The surface covered by this 68-residue minibinder lies on a flavin reductase from Actinomycetota. It combines a hydrophobic patch, an acidic stretch of helix and an adjoining loop. Structures and outcomes here were all computed, so no statement about binding rests on an experiment.

Target sequence: MSRSPSAVDQQDRAFRDCMGTFPTGVTVVTARHGDDAAGMTVNSFTSVSLDPMRVLVCLAHGSRTLAAVRDTERLTISVLANGQEETALAFARPHVPFPWEHVHQERAGFLPVVGAVAVLRCDVDTRMEVGDHDVVVGAVHGFEAGDEEPLAFCRGTFGAFVSEQAPQVARSAS

Starting binder: NSEYLKSGFLQMTIDELLEMYEKVMARKKRELASGSGDAEETRRQLRALQIQYKELQEYKREMEEANQ

The predicted pose of the binder on its target:
Amino acid sequence: MSRSPSAVDQQDRAFRDCMGTFPTGVTVVTARHGDDAAGMTVNSFTSVSLDPMRVLVCLAHGSRTLAAVRDTERLTISVLANGQEETALAFARPHVPFPWEHVHQERAGFLPVVGAVAVLRCDVDTRMEVGDHDVVVGAVHGFEAGDEEPLAFCRGTFGAFVSEQAPQVARSAS
Amino acid sequence: NSEYLKSGFLQMTIDELLEMYEKVMARKKRELASGSGDAEETRRQLRALQIQYKELQEYKREMEEANQ
């Protein structure tokens, strides 16, 4: 079935396009829920405070991940590396079994993504319902970061962060 | 009805997610053809993406039928 877009649909698309001009990293938020787990790919991650250490993510209403976070008040935030597009897409799917092959399972219930550039292990500090999402502020329990290049996202497209470089010297021929 | 997924990407439609799969699969195929990177890992990722893409197409078809 196909219908012409409404004015509301056109405005929604324009807003998403506007927000897409802002480049972000890509994270996966995971949480345990009993013997199961939930996770979702999120690019609405940002730092909030150094003292005390606080970050936030925005999690959609109706998602299993938000339900798990609300119930356990604990979450893991994994910053994805360049080349982890498959992982990012795996956690963006609706209504699929949790992809256990993409995470490490820790005793305290944290589920960091295998190969992530950075991992933040959080307890929920504050949650605020804002429209169709909760803003979830995480109290950072611990964190780690490596040297891998991060996965970037801009205008609906995955990319890599590339710093300005000097002109390349011509390579020798074989 | 809602064409938007309840994903962490802000209100992405099913069609936009399918398009992202297509772009990433095309990139992985080019990496294999050029011989760049770890070929075994790239093939593993491409197989996973292809399965996921097919499952997402089926999900879209089911949602369209439920909305008729």
């Amino acid at each position: 079935m196909s219908r012409s877009p409404s004015a509301v649909d056109q405005q929604d698309r324009a807003f998403r396009d506007c927000m897409g001009t802002f480049p972000t990293g890509v994270t996966v938020v995971t949480a345990r829920h009993g013997d199961d787990a939930a996770g979702m790919t999120v690019n609405s991650f940002t730092s909030v405070s150094l003292d005390p250490m606080r970050v936030l993510v925005c999690l959609a209403h109706g998602s299993r991940t938000l339900a798990a976070v609300r119930d356990t008040e604990r979450l893991t935030i994994s910053v994805l590396a360049n080349g982890q597009e498959e992982t990012a897409l795996a956690f963006a799917r609706p209504h699929v079994p949790f992809p256990w092959e993409h995470v490490h399972q820790e005793r305290a219930g944290f589920l960091p993504v295998v190969g992530a550039v950075a991992v933040l292990r959080c307890d929920v500090d504050t949650r605020m319902e804002v429209g169709d999402h909760d803003v979830v502020v995480g109290a950072v329990h611990g964190f780690e970061a490596g040297d891998e290049e991060p996965l970037a996202f801009c205008r609906g497209t995955f990319g890599a962060f590339v710093s300005e470089q000097a002109p390349q010297v011509a390579r020798s021929a074989s | 009805n809602s064409e938007y997924l309840k994903s962490g990407f802000l209100q992405m439609t099913i069609d936009e997610l399918l398009e992202m799969y297509e772009k990433v699969m095309a990139r992985k195929k080019r990496e294999l053809a050029s011989g760049s990177g770890d070929a075994e890992e790239t093939r593993r990722q491409l197989r996973a993406l292809q399965i996921q893409y097919k499952e997402l197409q089926e999900y879209k078809r089911e949602m369209e039928e439920a909305n008729q």

In the starting model, the binder's N-terminal loop placed Phe9 against the target's Thr41, Ala92, Phe153 and Phe158. Its first helix laid Met20, Tyr21 and Val24 around target Leu89, with Arg27 and Lys28 pairing with target Glu85. Its second helix ran past the target's Glu86, Arg93, Pro94 and His95.

## Variant 1

As far as predicted binding went, mutating serine 7 to aspartate, glycine 8 to tyrosine, tyrosine 21 to methionine and glutamine 52 to phenylalanine was detrimental. Binder Phe52 packed along the target's Leu89, Ala92, Arg93 and Pro94 but could not keep glutamine's hydrogen bond to Glu86. Met21 gave up a hydrogen bond to the target backbone, Asp7 lost hold of target Ala92, and Tyr8 only grazed it. The binder shifted, loosening its first helix.

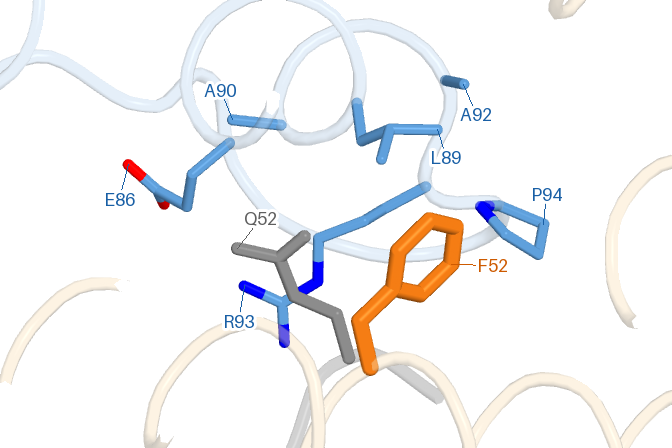
Glutamine 52 to phenylalanine near target Glu86, Leu89 and Arg93, with the old side chain gray, the new one orange and target residues blue. Throughout, dashed lines are the polar contacts of just the one model drawn; some don't hold up in repeat predictions, and the text doesn't count them.

## Variant 2

Glycine 8 to histidine, tyrosine 21 to phenylalanine, valine 24 to arginine and tyrosine 59 to isoleucine, set against the starting design, gave the start a large predicted advantage. No reliable pose emerged. Binder Val24 had sat against the target's Glu85, Leu89 and Phe158, where a long, charged arginine may fit poorly, though the other mutations could share the blame.

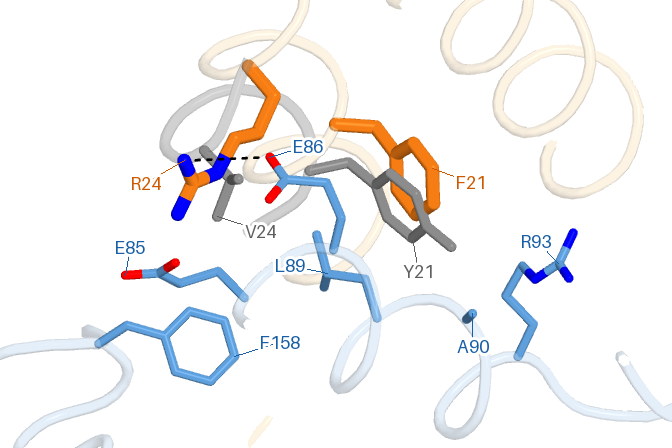
Valine 24 to arginine and tyrosine 21 to phenylalanine, with target Glu85, Leu89 and Phe158.

## Variant 3

Built from the start with tyrosine 4 to glutamine, phenylalanine 9 to tryptophan, glutamine 52 to glutamate and glutamate 55 to arginine, this variant was the weaker predicted binder. Its Trp9 barely reached the patch that phenylalanine had filled. On the second helix, Arg55 forfeited the salt bridge to target Arg93. Glu52 took over that pairing but put negative charge beside target Glu86. Position 4 remained peripheral.

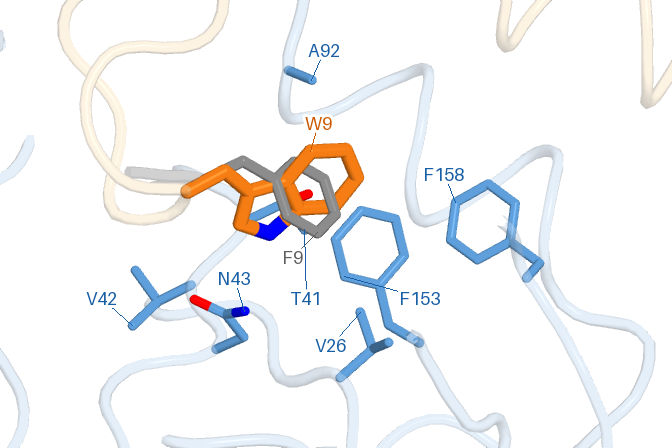
Phenylalanine 9 to tryptophan, with target Thr41, Asn43, Ala92 and Phe153.

## Variant 4

With glycine 8 to serine, valine 24 to arginine, glutamine 45 to arginine and leucine 49 to tyrosine, the complex was expected to form far less readily than with the starting binder. Binder positions 45 and 49 had both rested on target Glu86, but the model was too uncertain to show what replaced those contacts. Arginine at 24 recurred from variant 2, as did the loss of Gly8, leaving both under suspicion.

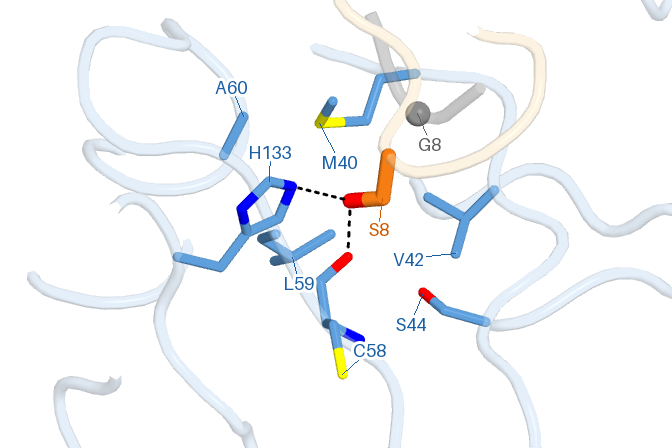
Glycine 8 to serine, with target Met40, Val42 and Ser44.

## Variant 5

Leucine 10 to valine with tyrosine 21 to aspartate was unfavorable for modelled binding, relative to the start. In the binder's loop, Val10 gained packing on target Arg16, while Phe9 lost target Ala92. Binder Asp21 scarcely met target Leu89, where tyrosine had both packed and bonded to the backbone. A short, charged side chain is probably a poor cover for that leucine.

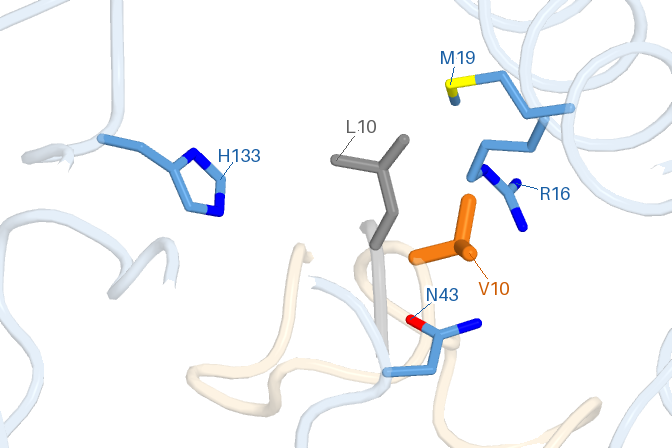
Leucine 10 to valine, with target Arg16, Met19 and Asn43.

## Variant 6

When phenylalanine 9 to aspartate, glutamine 11 to methionine, tyrosine 21 to lysine and arginine 27 to tyrosine were weighed against the start, the prediction favored the start. Binder Asp9 left the aromatic patch and hydrogen-bonded to the target's Thr41, Ala60 and His133. Met11 lost a bond to target Asp132, Lys21 lost the one to target Leu89, and Tyr27 abandoned the salt bridge with target Glu85. The new polar contacts apparently did not repay these losses.

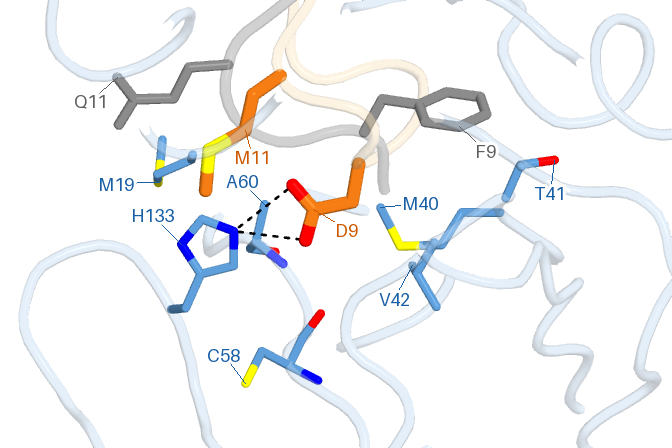
Phenylalanine 9 to aspartate and glutamine 11 to methionine, with target Met19, Thr41, Ala60 and His133.

## Variant 7

The variant with valine 24 to asparagine and lysine 28 to histidine also came from the start, and was predicted to bind far more weakly. It had no trustworthy pose. Asparagine brings a polar amide to a spot beside the target's Leu89 and Phe158, and histidine, mostly uncharged, is a poor substitute for lysine opposite target Glu85. Either could have contributed.

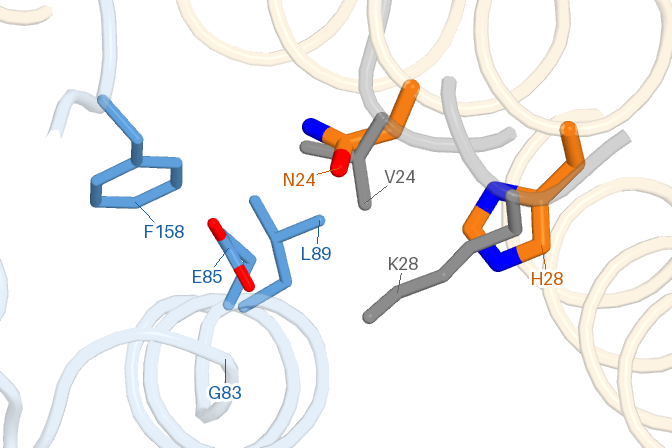
Valine 24 to asparagine and lysine 28 to histidine, with target Glu85, Leu89 and Phe158.

## Variant 8

After glycine 8 to asparagine and glutamine 11 to glycine, the complex was expected to form more readily than with the start. Binder Gly8 had made only glancing contact, whereas Asn8 packed on the target's Met40 and Ala92, bonded backbone to backbone with Ala92, and hydrogen-bonded to the backbone of Arg93. Binder Gly11 surrendered bonds to the target's Arg16 and Asp132, but may have given the loop freedom to settle. The pair was carried forward as the best design so far.

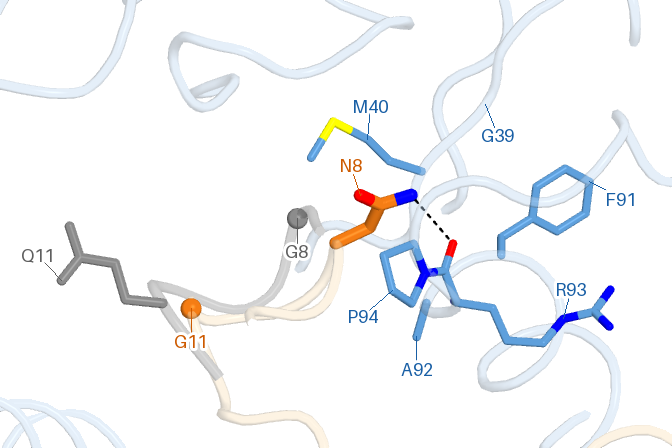
Glycine 8 to asparagine and glutamine 11 to glycine, with target Met40, Ala92 and Arg93, and the old binder overlaid on the new pose.

## Variant 9

For predicted binding, tyrosine 4 to arginine with tyrosine 59 to phenylalanine was neutral, and variant 8 stayed in place. Binder Arg4 found no stable partner. Phe59 packed on the target's Pro94 and His95 as tyrosine had, suggesting that the hydroxyl added little there.

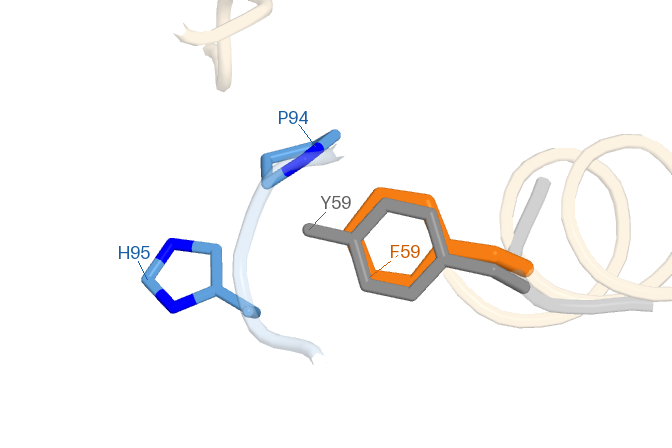
Tyrosine 59 to phenylalanine, with target Pro94 and His95.

## Variant 10

Methionine 20 to glutamine and tyrosine 21 to phenylalanine, compared with variant 8, produced a computed tie and were not kept. Binder Gln20 traded packing on the target's Leu89, Phe153 and Phe158 for a hydrogen bond to the backbone of Gly156. Binder Phe21 still lay on the target's Leu89 and Arg93 without tyrosine's hydrogen bond, so the ring may be the more useful part.

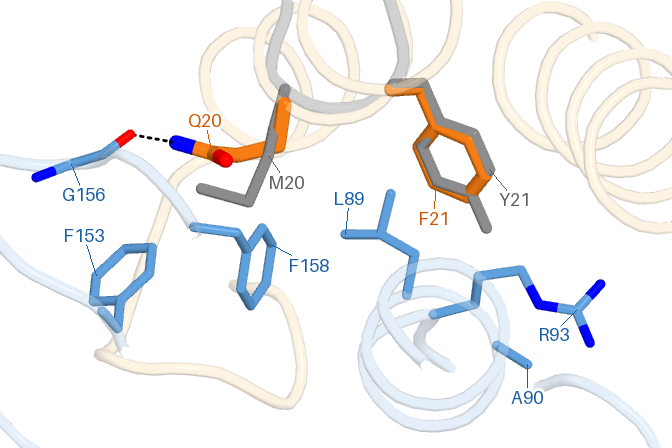
Methionine 20 to glutamine and tyrosine 21 to phenylalanine, with target Leu89, Arg93, Phe153 and Gly156.

## Variant 11

Leucine 10 to glycine, tyrosine 21 to phenylalanine, alanine 48 to serine and glutamine 52 to methionine were added to variant 8, and the result was the stronger predicted binder. On the second helix, Ser48 gained a hydrogen bond to target Glu86, while Met52 gave one up but kept packing on the target's Ala90 and Arg93. Binder Phe21 held its ring contacts. Gly10 let go of target Phe153, and neighboring Phe9 reached target Phe158. No single mutation could be credited, and all four went into the new best design so far.

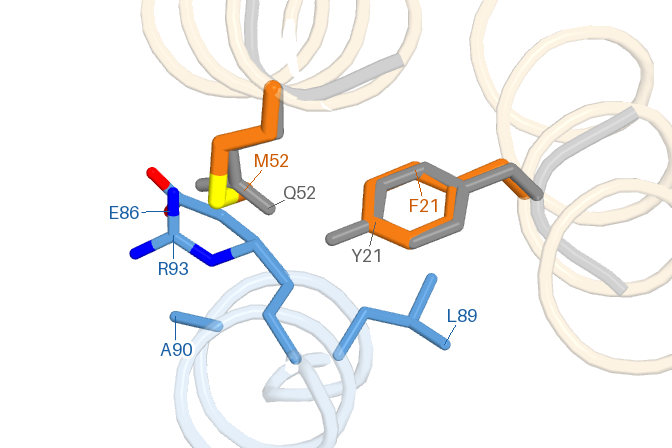
Glutamine 52 to methionine and tyrosine 21 to phenylalanine, with target Glu86, Leu89, Ala90 and Arg93.

## Variant 12

Given phenylalanine 9 to histidine, methionine 20 to aspartate, phenylalanine 21 to tyrosine and leucine 49 to methionine, the binder was expected to form its complex much less readily than variant 11. Its His9 moved to the target's Met19 and Asn43, and Asp20 hardly touched the target, so both left Phe153 and Phe158. Binder Tyr21 regained its bond to target Leu89, while Met49 lost contact with that residue. The pose shifted and binder Asn8 came away from target Ala92, plausibly because the hydrophobic anchoring had gone.

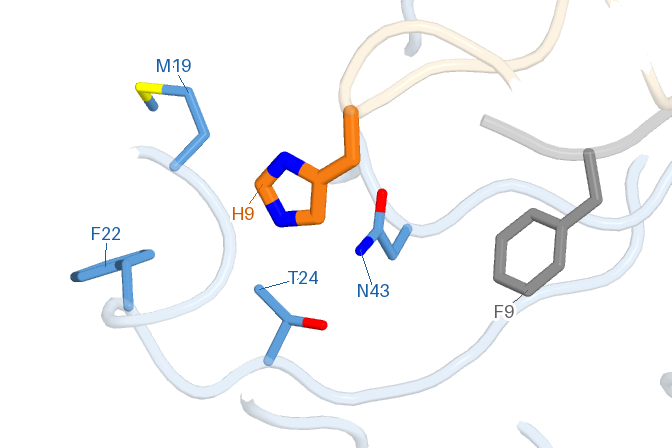
Phenylalanine 9 to histidine, with target Met19 and Asn43, and the old binder overlaid on the new pose.

## Variant 13

Phenylalanine 9 to tryptophan with arginine 43 to glutamine made no clear difference to predicted binding, leaving variant 11 in place. Unlike in variant 3, binder Trp9 filled the patch, also reaching target Val26 and hydrogen-bonding to target Asn43. Binder Asn8 exchanged its contacts with target Arg93 for bonds to nearby backbone, perhaps offsetting any gain. Binder position 43 had no lasting contact in either form.

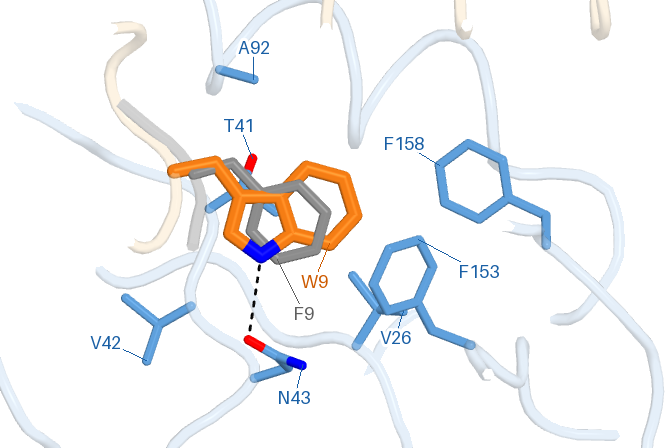
Phenylalanine 9 to tryptophan, with target Val26, Asn43, Phe153 and Phe158.

## Variant 14

Phenylalanine 9 to tryptophan and methionine 20 to glutamine, measured against variant 11 in the model, came out level and were not adopted. Binder Trp9 again kept phenylalanine's packing and bonded to target Asn43. Binder Gln20 retained target Phe153 and bonded to the Gly156 backbone, but released Leu89 and Phe158. Polar gains seemed roughly to balance the contacts lost.

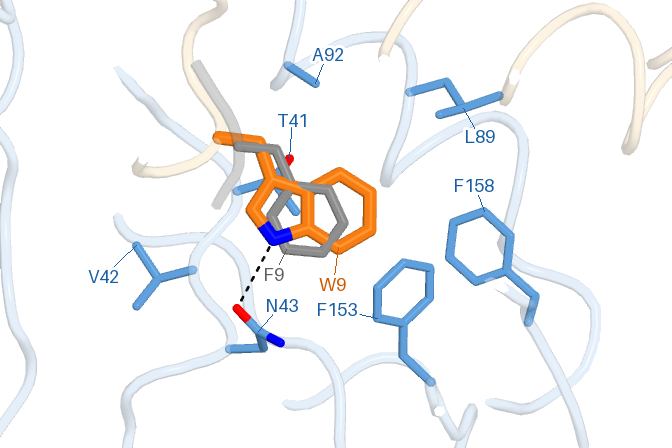
Phenylalanine 9 to tryptophan, with target Thr41, Asn43, Ala92 and Phe158.

## Variant 15

Made from variant 11 by asparagine 8 to phenylalanine, methionine 20 to glutamate, arginine 27 to isoleucine and leucine 49 to lysine, this design was a far weaker predicted binder. No dependable pose was found. The mutations removed the asparagine's polar side chain and the arginine that paired with target Glu85, and put charges at two positions that had packed on target Leu89. Their separate effects were unresolved.

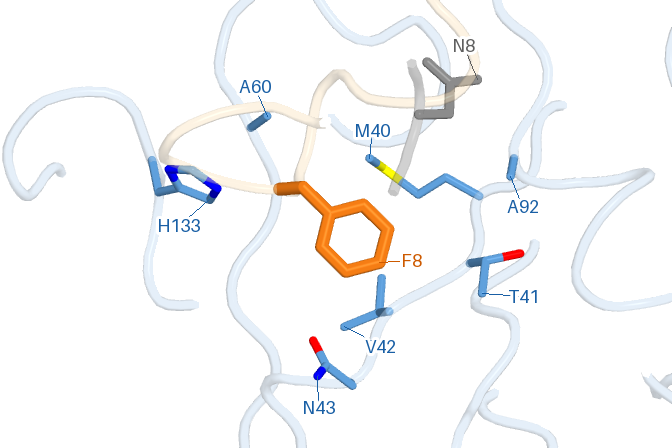
Asparagine 8 to phenylalanine, with target Met40, Thr41 and Ala92, and the variant overlaid on the earlier design's pose.

## Variant 16

With tyrosine 4 to lysine and methionine 20 to glutamine, the complex was expected to form about as readily as with variant 11, which was retained. Binder Lys4 made salt bridges to the target's Asp9 and Asp12, where tyrosine had no firm contact. Such exposed pairs often contribute little. Binder Gln20 once more swapped hydrophobic packing for the backbone of target Gly156.

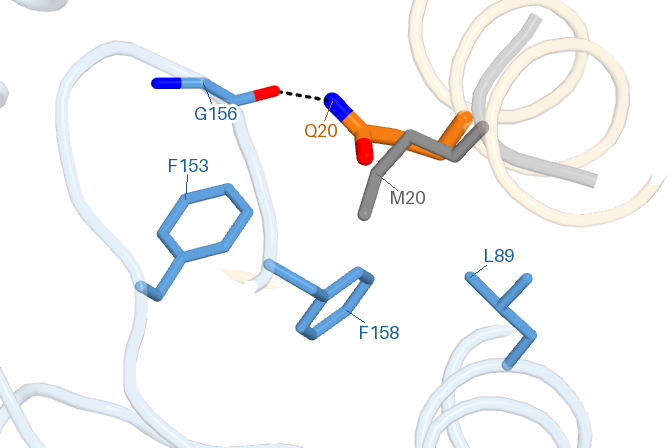
Methionine 20 to glutamine, with target Leu89, Phe153, Gly156 and Phe158.

## Variant 17

In terms of computed binding, glutamate 3 to serine with tyrosine 4 to lysine was neutral relative to variant 11. Binder position 3 only brushed target Asp9 before and after. Lys4 did not reproduce its salt bridges, suggesting a loosely held N-terminus.

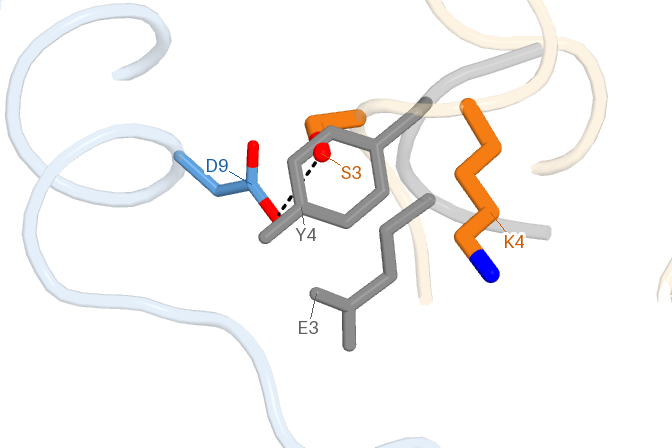
Glutamate 3 to serine and tyrosine 4 to lysine, with target Asp9, and the old binder overlaid on the new pose.

## What the predictions favor

Variant 11 was the best design overall, with a confidently modelled interface and far better predicted binding than the start. It carried Asn8, Gly10, Gly11, Phe21, Ser48 and Met52.

Final binder: NSEYLKSNFGGMTIDELLEMFEKVMARKKRELASGSGDAEETRRQLRSLQIMYKELQEYKREMEEANQ

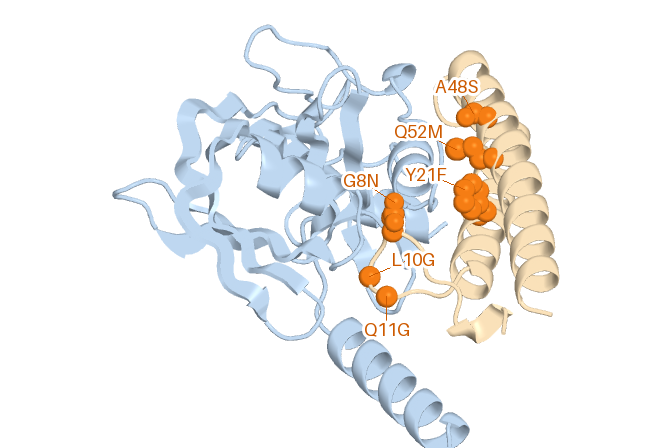
The final complex, with the target pale blue, the binder pale orange and side chains that differ from the start as orange spheres.

Because mutations always came in groups, these preferences are inferences. The predictions favored a large aromatic residue at binder position 9, against the target's Thr41, Ala92, Phe153 and Phe158. Phenylalanine served, and tryptophan matched it in the later loop, which had Asn8 bonding to the target backbone and glycines at 10 and 11.

Around target Leu89, they favored an aromatic ring at binder position 21, valine at 24, and methionine or glutamine at 20. The target's charges were met by binder Arg27 and Lys28 at Glu85, Arg44 and Ser48 at Glu86, and Glu55 at Arg93. Binder Met52 packed beside that arginine, and either tyrosine or phenylalanine at 59 covered the target's Pro94 and His95. Changes at binder positions 3, 4 and 43 offered no evident gain.

The models argued against aspartate or histidine at binder position 9, acidic residues at 20, charges at 21, and removing the salt bridges to the target's Glu85 or Arg93. Every variant that put a polar or charged residue in place of binder Val24 lost a reliable pose.